The starting design was a nanobody (VHH) against an EF-hand domain-containing protein from Peronosporaceae. All structures and effects on binding described here were computed, and none was measured.

Target, possibly a single domain of the protein: MAPKKSTKAQEDGISENEVRALLIGKDGNLTRDFEAVLTRLFISFLEQPTDKSLTLEKLKDFSKICNDGKPFSDEEIKEIQTYFQCDENKGLTLKGFKDMYHTQSSAEPMETWRDMKKLGCVSLSE

Starting nanobody: EVQLVESGGGLVQPGGSLRLSCAASDYTFSLGPVGWYRQAPGKGREFVAAIGLFGLTEYADSVKGRFTISRDNSKNTVYLQMNSLRAEDTAVYYCAARQLGYGEYDYWGQGTQVTVSS

Modelled complex:
């Protein structure tokens, strides 16, 4: 039987300031690494590889992973579509996706870090 | 079908160095976190080192200070720099990775042999 990795929900070795520095540069923009992560995530949730935006269904799939199985509500989707760039089919574009995370990470970097862990970006075991 | 490809193994004297690489065979495969594991003959597979997309690392105690894991996201490649090699480091080294954004699958390479012998 292979040993199970310990999964602790605590991040004792990383502070909010350290997380913020991984996400947002001193100029207030996304860091290069975080922008690359967001681009890779966006592409991984496209319905077809050639799509330029996330369908509503794929955005909900994304939110289920981040929110313990609870997708964005219709009200949350409407808010996203109001504030962040969408295309003519109301799909969230890469720019919209990056801007959404730029906004969240500037205000609530630990929420973004939690998302990154749930999406498997931080460590192999998570 | 996606496969991870390890490279850089070989025969080296004690105290020597090797650099292992792990890359996906399909460039569209988005590497998530990557780990290195090793297995010596007659022994179980053991964890060596791991790195996430933000560069946070973990090392087994037996290699800490001697091995350095790194990644180049622009090349979708992970490296293991192994310095101050010892006979007990002799093993087949495997990389394992998770596809970014895609659930629960770990993908494994076929392994590369590292032999430390005088």

Numbering is sequential along each chain. In CDR2, the binder's F54 nestled among target helix residues L23, F34, V37, W113 and M116, flanked by its own L53 and L56. In CDR1, L31 made a backbone hydrogen bond to target R40, and P33 lay against the target's G120–S125 loop. In CDR3, R98 rested on target L124, while L100 reached target R40, L41 and C121. This design was the first incumbent, the running best on which substitutions were made.

## Round 1: F54I+L56Y

The binder's F54 occupied the target's hydrophobic cluster, and L56 leaned on target W113. Replacing them with isoleucine and tyrosine gave a large predicted loss. No reliable pose emerged, and the two effects could not be separated.

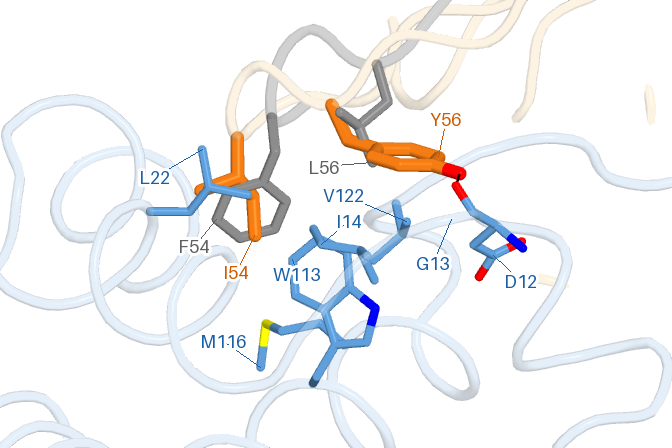
F54I+L56Y near target L22, W113 and M116, with old side chains in gray, new ones in orange and target residues in blue. Each close-up shows one of several predicted models, with close polar atoms joined by dashes; a bond that most other predictions lack is treated as absent in the text.

## Round 2: F54L

Leucine replaced the ring that touched target L23, F34, V37, W113 and M116. The variant was predicted to bind far worse and could not be placed with confidence. Hydrophobicity alone was apparently insufficient, perhaps because leucine lacks phenylalanine's reach and flat face.

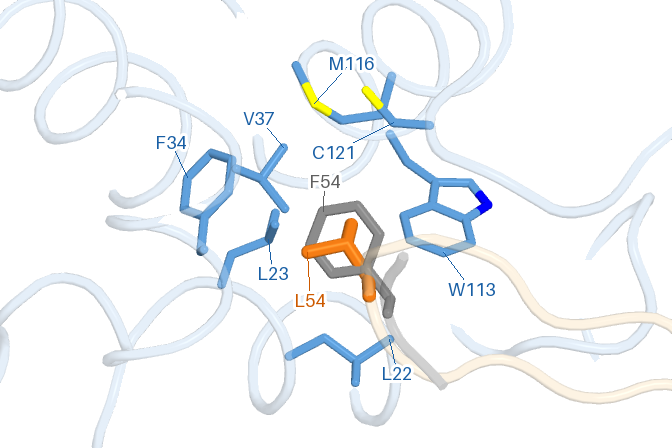
F54L among target L23, F34, V37, W113 and M116.

## Round 3: L56I+Y102S

The binder's L56 lay against target W113, whereas Y102 had no lasting partner. Predicted binding was essentially unchanged, and the incumbent stayed. I56 still met target W113 and S102 remained free, suggesting that either aliphatic isomer could cover the tryptophan.

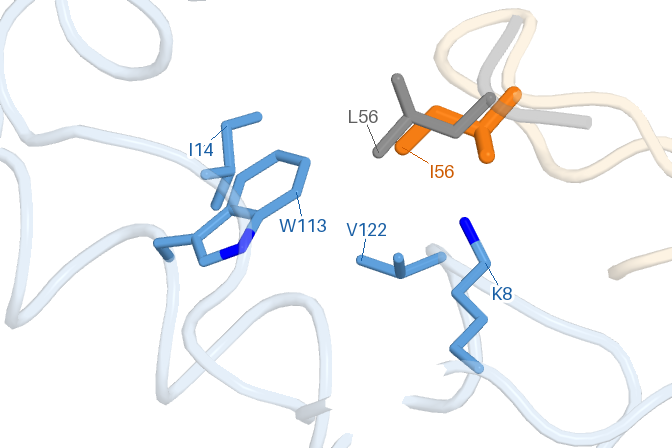
L56I near target I14, W113 and V122.

## Round 4: P33K

Lysine replaced a proline resting on target G120, S123 and L124. There was neither a clear predicted gain nor a loss, so it was not kept. K33 touched target G120, V122 and S123 and formed a backbone-to-backbone hydrogen bond with G120. Binder E58 gained target S125, while binder L100 lost target C121, so the changes may have cancelled out.

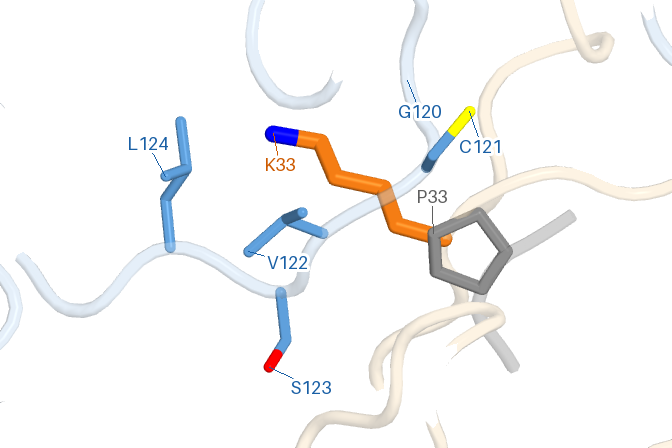
P33K along target G120 to L124.

## Round 5: F54R+L56F

Arginine took the place of F54 in the hydrophobic cluster, and phenylalanine that of L56 beside target W113. A large predicted loss followed, with no dependable pose. Burying a charge among nonpolar residues was a plausible cause, although L56F may have contributed.

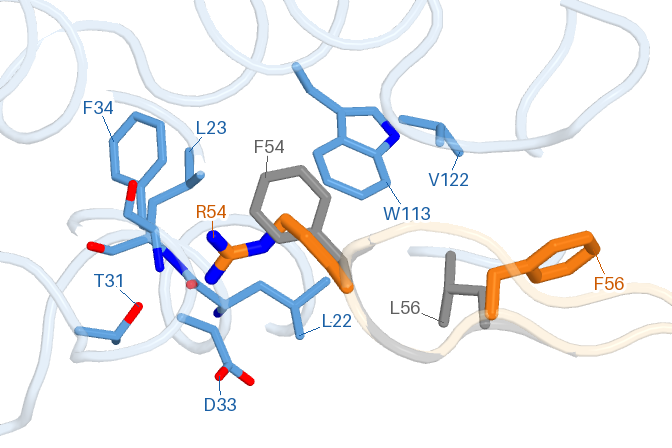
F54R+L56F laid onto the incumbent's pose, near target L23, F34 and W113.

## Round 6: F54I+L56I

Both binder residues touching target W113 became isoleucine. This design was predicted to bind far worse, and its placement was uncertain. Since L56I had been tolerated in round 3, removal of the F54 ring was the likelier cause.

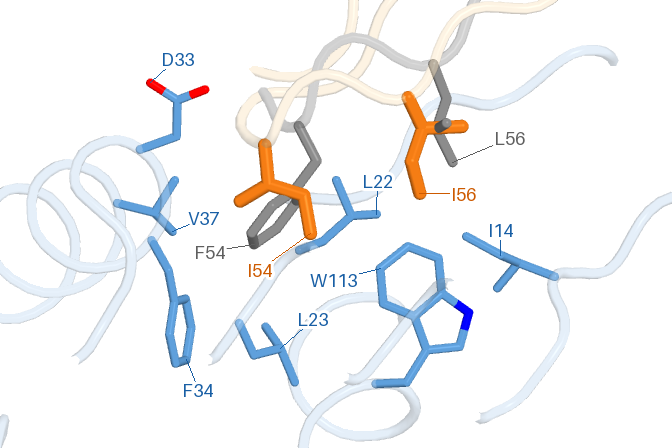
F54I+L56I near target L23, F34, V37 and W113.

## Round 7: L53W+F54L

Next to F54 in its cluster, the binder's L53 touched target V37 and C121 and shared a backbone hydrogen bond with the latter. The predicted loss was large, and no trustworthy pose resulted. F54L had done as much alone, so tryptophan's own effect remained unknown.

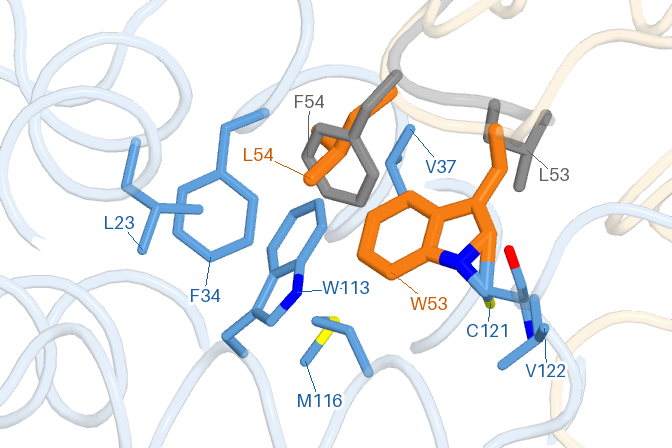
L53W+F54L near target F34, V37, W113 and C121.

## Round 8: L100G

Glycine replaced the CDR3 leucine lying against target R40, L41 and C121. The variant was predicted to bind much worse, without a well-defined pose. Removing the side chain probably cost nonpolar packing and may also have loosened CDR3.

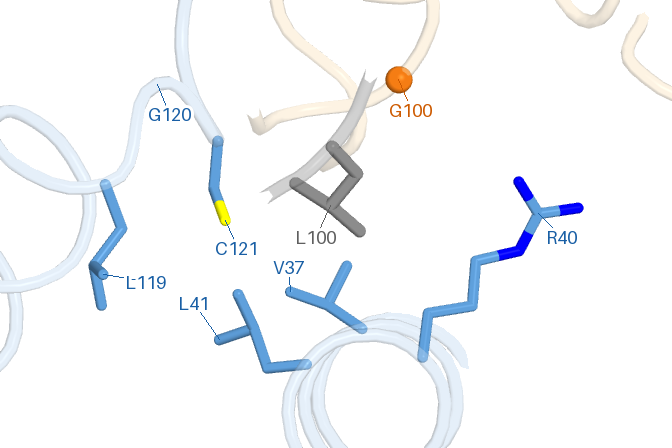
L100G beside target R40, L41 and C121.

## Round 9: S30I+G52R

The binder's S30 grazed target R40, and G52 only brushed target C121 and V122. Enlarging both brought a large predicted loss. No pose could be trusted, but arginine may have crowded the target loop where glycine had left room. Neither substitution was tested alone.

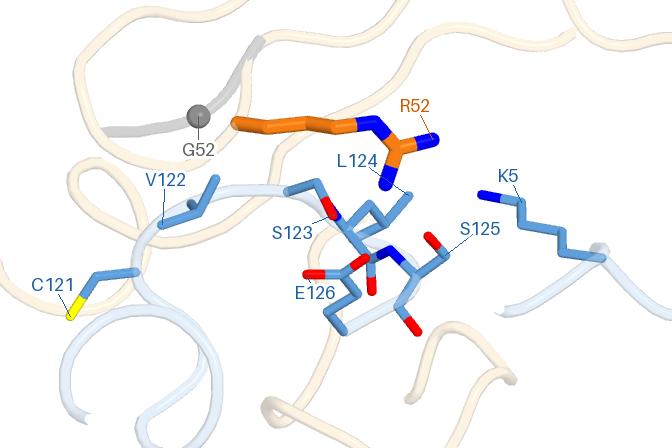
G52R laid onto the incumbent's pose, beside target C121 to E126.

## Round 10: S30G+G101S

Both binder residues made only glancing contact, S30 with target R40 and G101 with target S44, F45 and L119. Predicted binding stayed about level, leaving the incumbent in place. The pose shifted: G30 had no regular partner, S101 skimmed target S44, and binder F54 picked up target L22. These peripheral positions seemed to accept small residues.

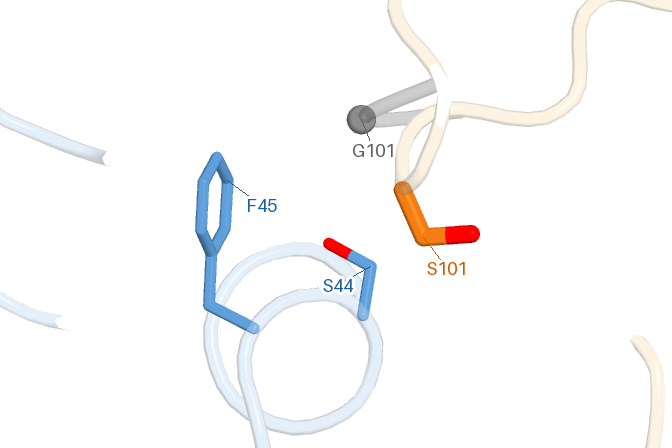
G101S beside target S44 and F45.

## Round 11: F54G

This substitution removed the entire side chain seated among target L23, F34, V37, W113 and M116. The result was a large predicted loss with no settled pose, presumably because nothing was left to fill the cluster.

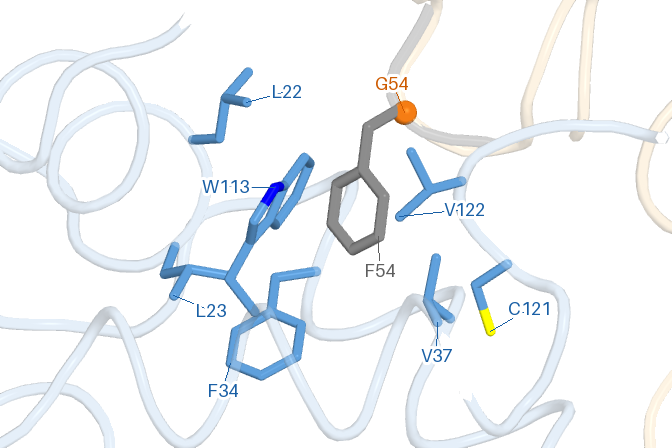
F54G laid onto the incumbent's pose, among target L23, F34, V37 and W113.

## Round 12: F54Y+G101R

The ring in the cluster acquired a hydroxyl, and arginine replaced the glycine brushing target S44, F45 and L119. The design was predicted to bind far worse and had no reliable placement. A buried hydroxyl, a bulky charge in CDR3, or both could have been responsible.

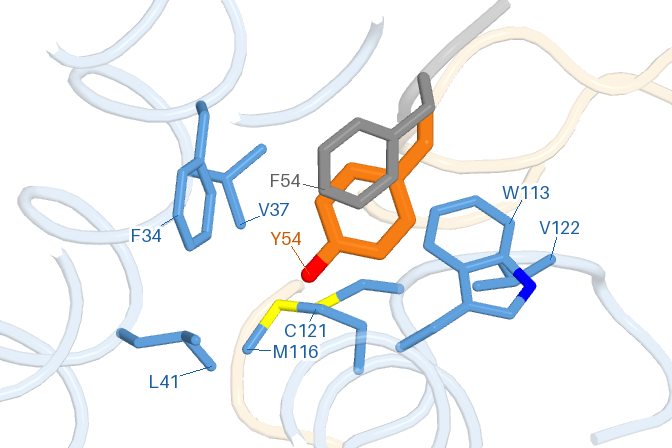
F54Y laid onto the incumbent's pose, near target F34, V37, L41 and M116.

## Round 13: F54V

Valine replaced the phenylalanine that spanned target F34, W113 and their neighbors. The predicted loss was large, and the pose was unresolved. A short, branched side chain probably could not reach across the cluster.

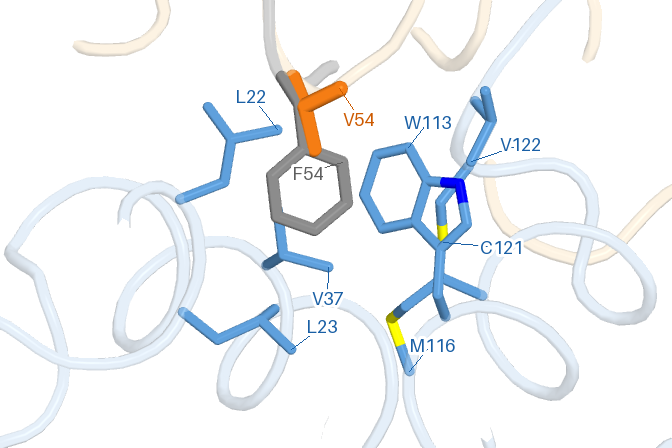
F54V laid onto the incumbent's pose, near target L23, V37, W113 and M116.

## Round 14: L100G+D106A

In CDR3, L100 contacted target R40, L41 and C121, while D106 scarcely reached target L124. The pair gave a large predicted loss and no convincing pose. L100G alone could account for this, and D106A evidently did not compensate.

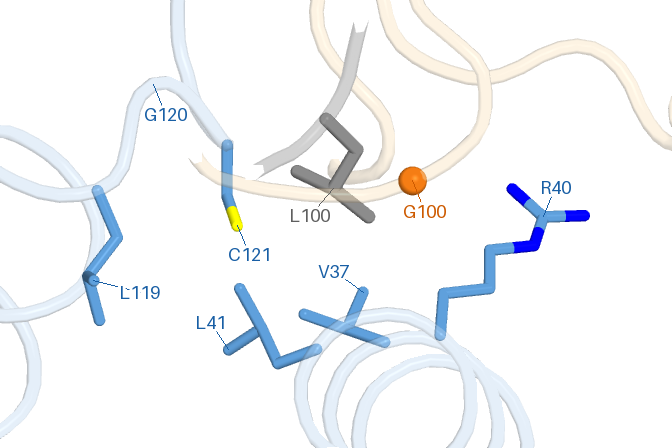
L100G near target V37, R40, L41 and C121.

## Round 15: L31I

Isoleucine replaced the leucine that made a backbone hydrogen bond to target R40. The variant was predicted to bind worse. I31 lost that bond and merely grazed R40, although binder F54 gained target L22. Branching close to the backbone may have disturbed the bond's geometry.

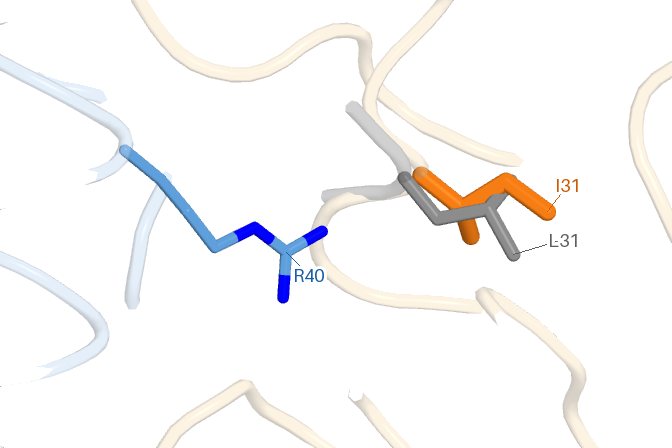
L31I beside target R40.

## Round 16: F54T

Threonine took the place of the ring in the target's hydrophobic cluster. A large predicted loss resulted, and the binder could not be positioned reliably. Small and partly polar, threonine probably filled the site poorly.

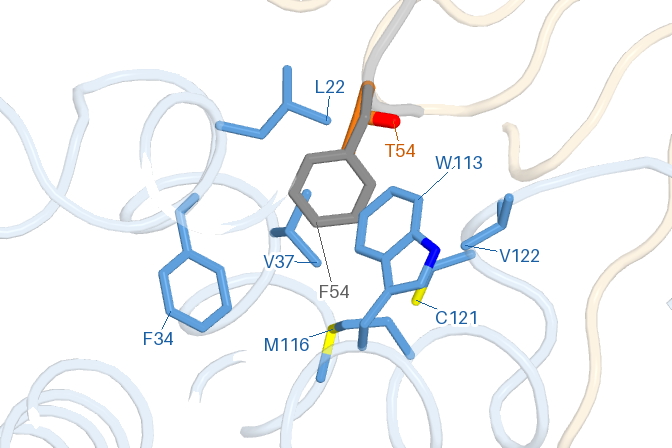
F54T laid onto the incumbent's pose, near target F34, V37, W113 and M116.

## Round 17: F29P+Y102L

Neither F29 in CDR1 nor Y102 in CDR3 had a consistent target contact. With proline and leucine there, the design was predicted to bind better and became the incumbent. P29 now rested on target I43, L102 met target F45 and D61, and binder L53 added contact with target R40. Proline may have shaped CDR1, while leucine offered a nonpolar surface that serine had lacked in round 3. Neither could be credited individually.

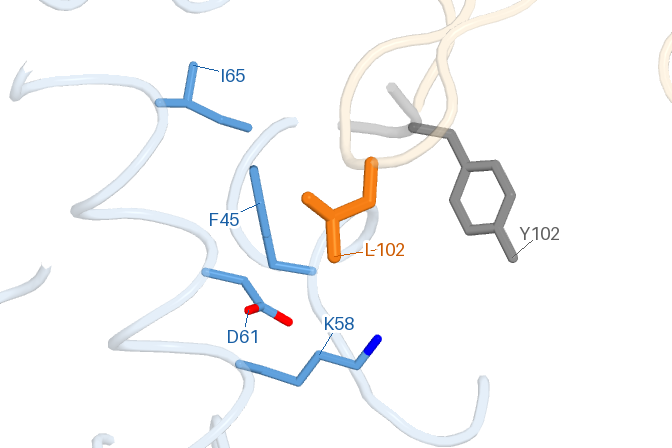
Y102L near target F45, K58, D61 and I65, with the old binder laid onto the new pose.

## Round 18: L31R

On the incumbent carrying F29P+Y102L, arginine replaced the leucine with the backbone hydrogen bond to target R40. The predicted gain was large, and the substitution was kept. R31 preserved the bond, though it put a positive charge near R40. Elsewhere, binder F47, E58 and R98 gained contacts with target S125, S123 and G120, respectively. The local contacts did not explain the gain, but closer seating against the target loop might.

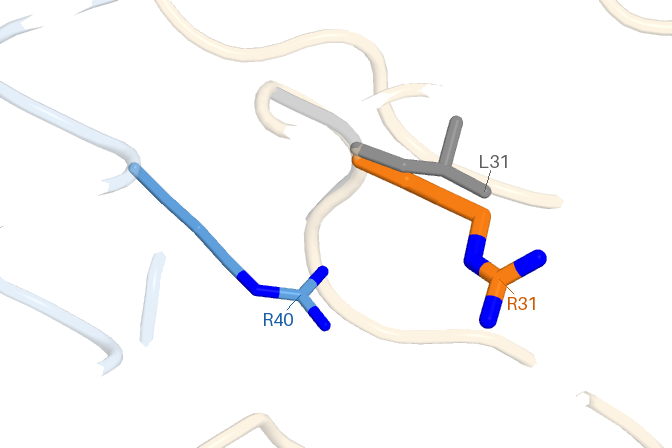
L31R beside target R40.

## The final design

The best design carried F29P+L31R+Y102L. It was predicted to bind far better than the start, with a confidently modelled interface.

Final nanobody: EVQLVESGGGLVQPGGSLRLSCAASDYTPSRGPVGWYRQAPGKGREFVAAIGLFGLTEYADSVKGRFTISRDNSKNTVYLQMNSLRAEDTAVYYCAARQLGLGEYDYWGQGTQVTVSS

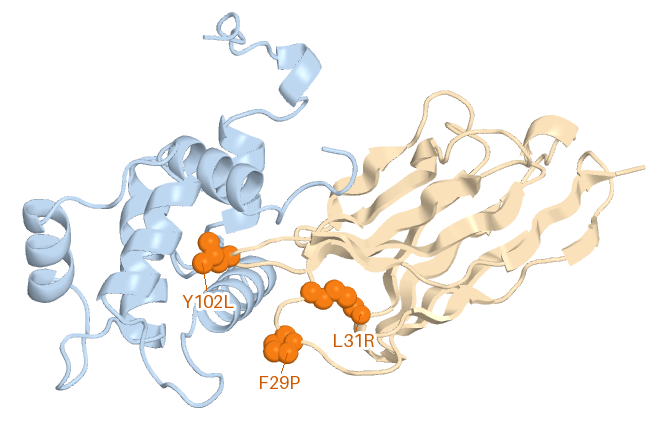
The final complex, with the target in pale blue, the binder in pale orange and the side chains of F29P+L31R+Y102L as orange spheres.

## What the target wanted

The predictions favored phenylalanine at binder position 54, finally enclosed by target L22, L23, F34, V37, W113, M116 and V122. Aliphatic binder residues supported it: L53, with its backbone bond to target C121, leucine or isoleucine at 56 against target W113, and L100 against target G120 and C121.

Along the target's G120–S125 loop, the best model placed binder P33, Y37, F47 and A50, with hydrogen bonds from binder E58 and R98. Lysine was also tolerated at 33. At binder position 31, the predictions preferred arginine to leucine, and both to isoleucine, which lost the bond to target R40. They also favored the binder's P29 and L102 as a pair, reaching target I43 and D61.

The predictions argued against replacing binder F54, even with another hydrophobic residue, and against cutting L100 back to glycine. Bulky residues at binder positions 30, 52 and 101 were suspect too, although they were tried only alongside other substitutions.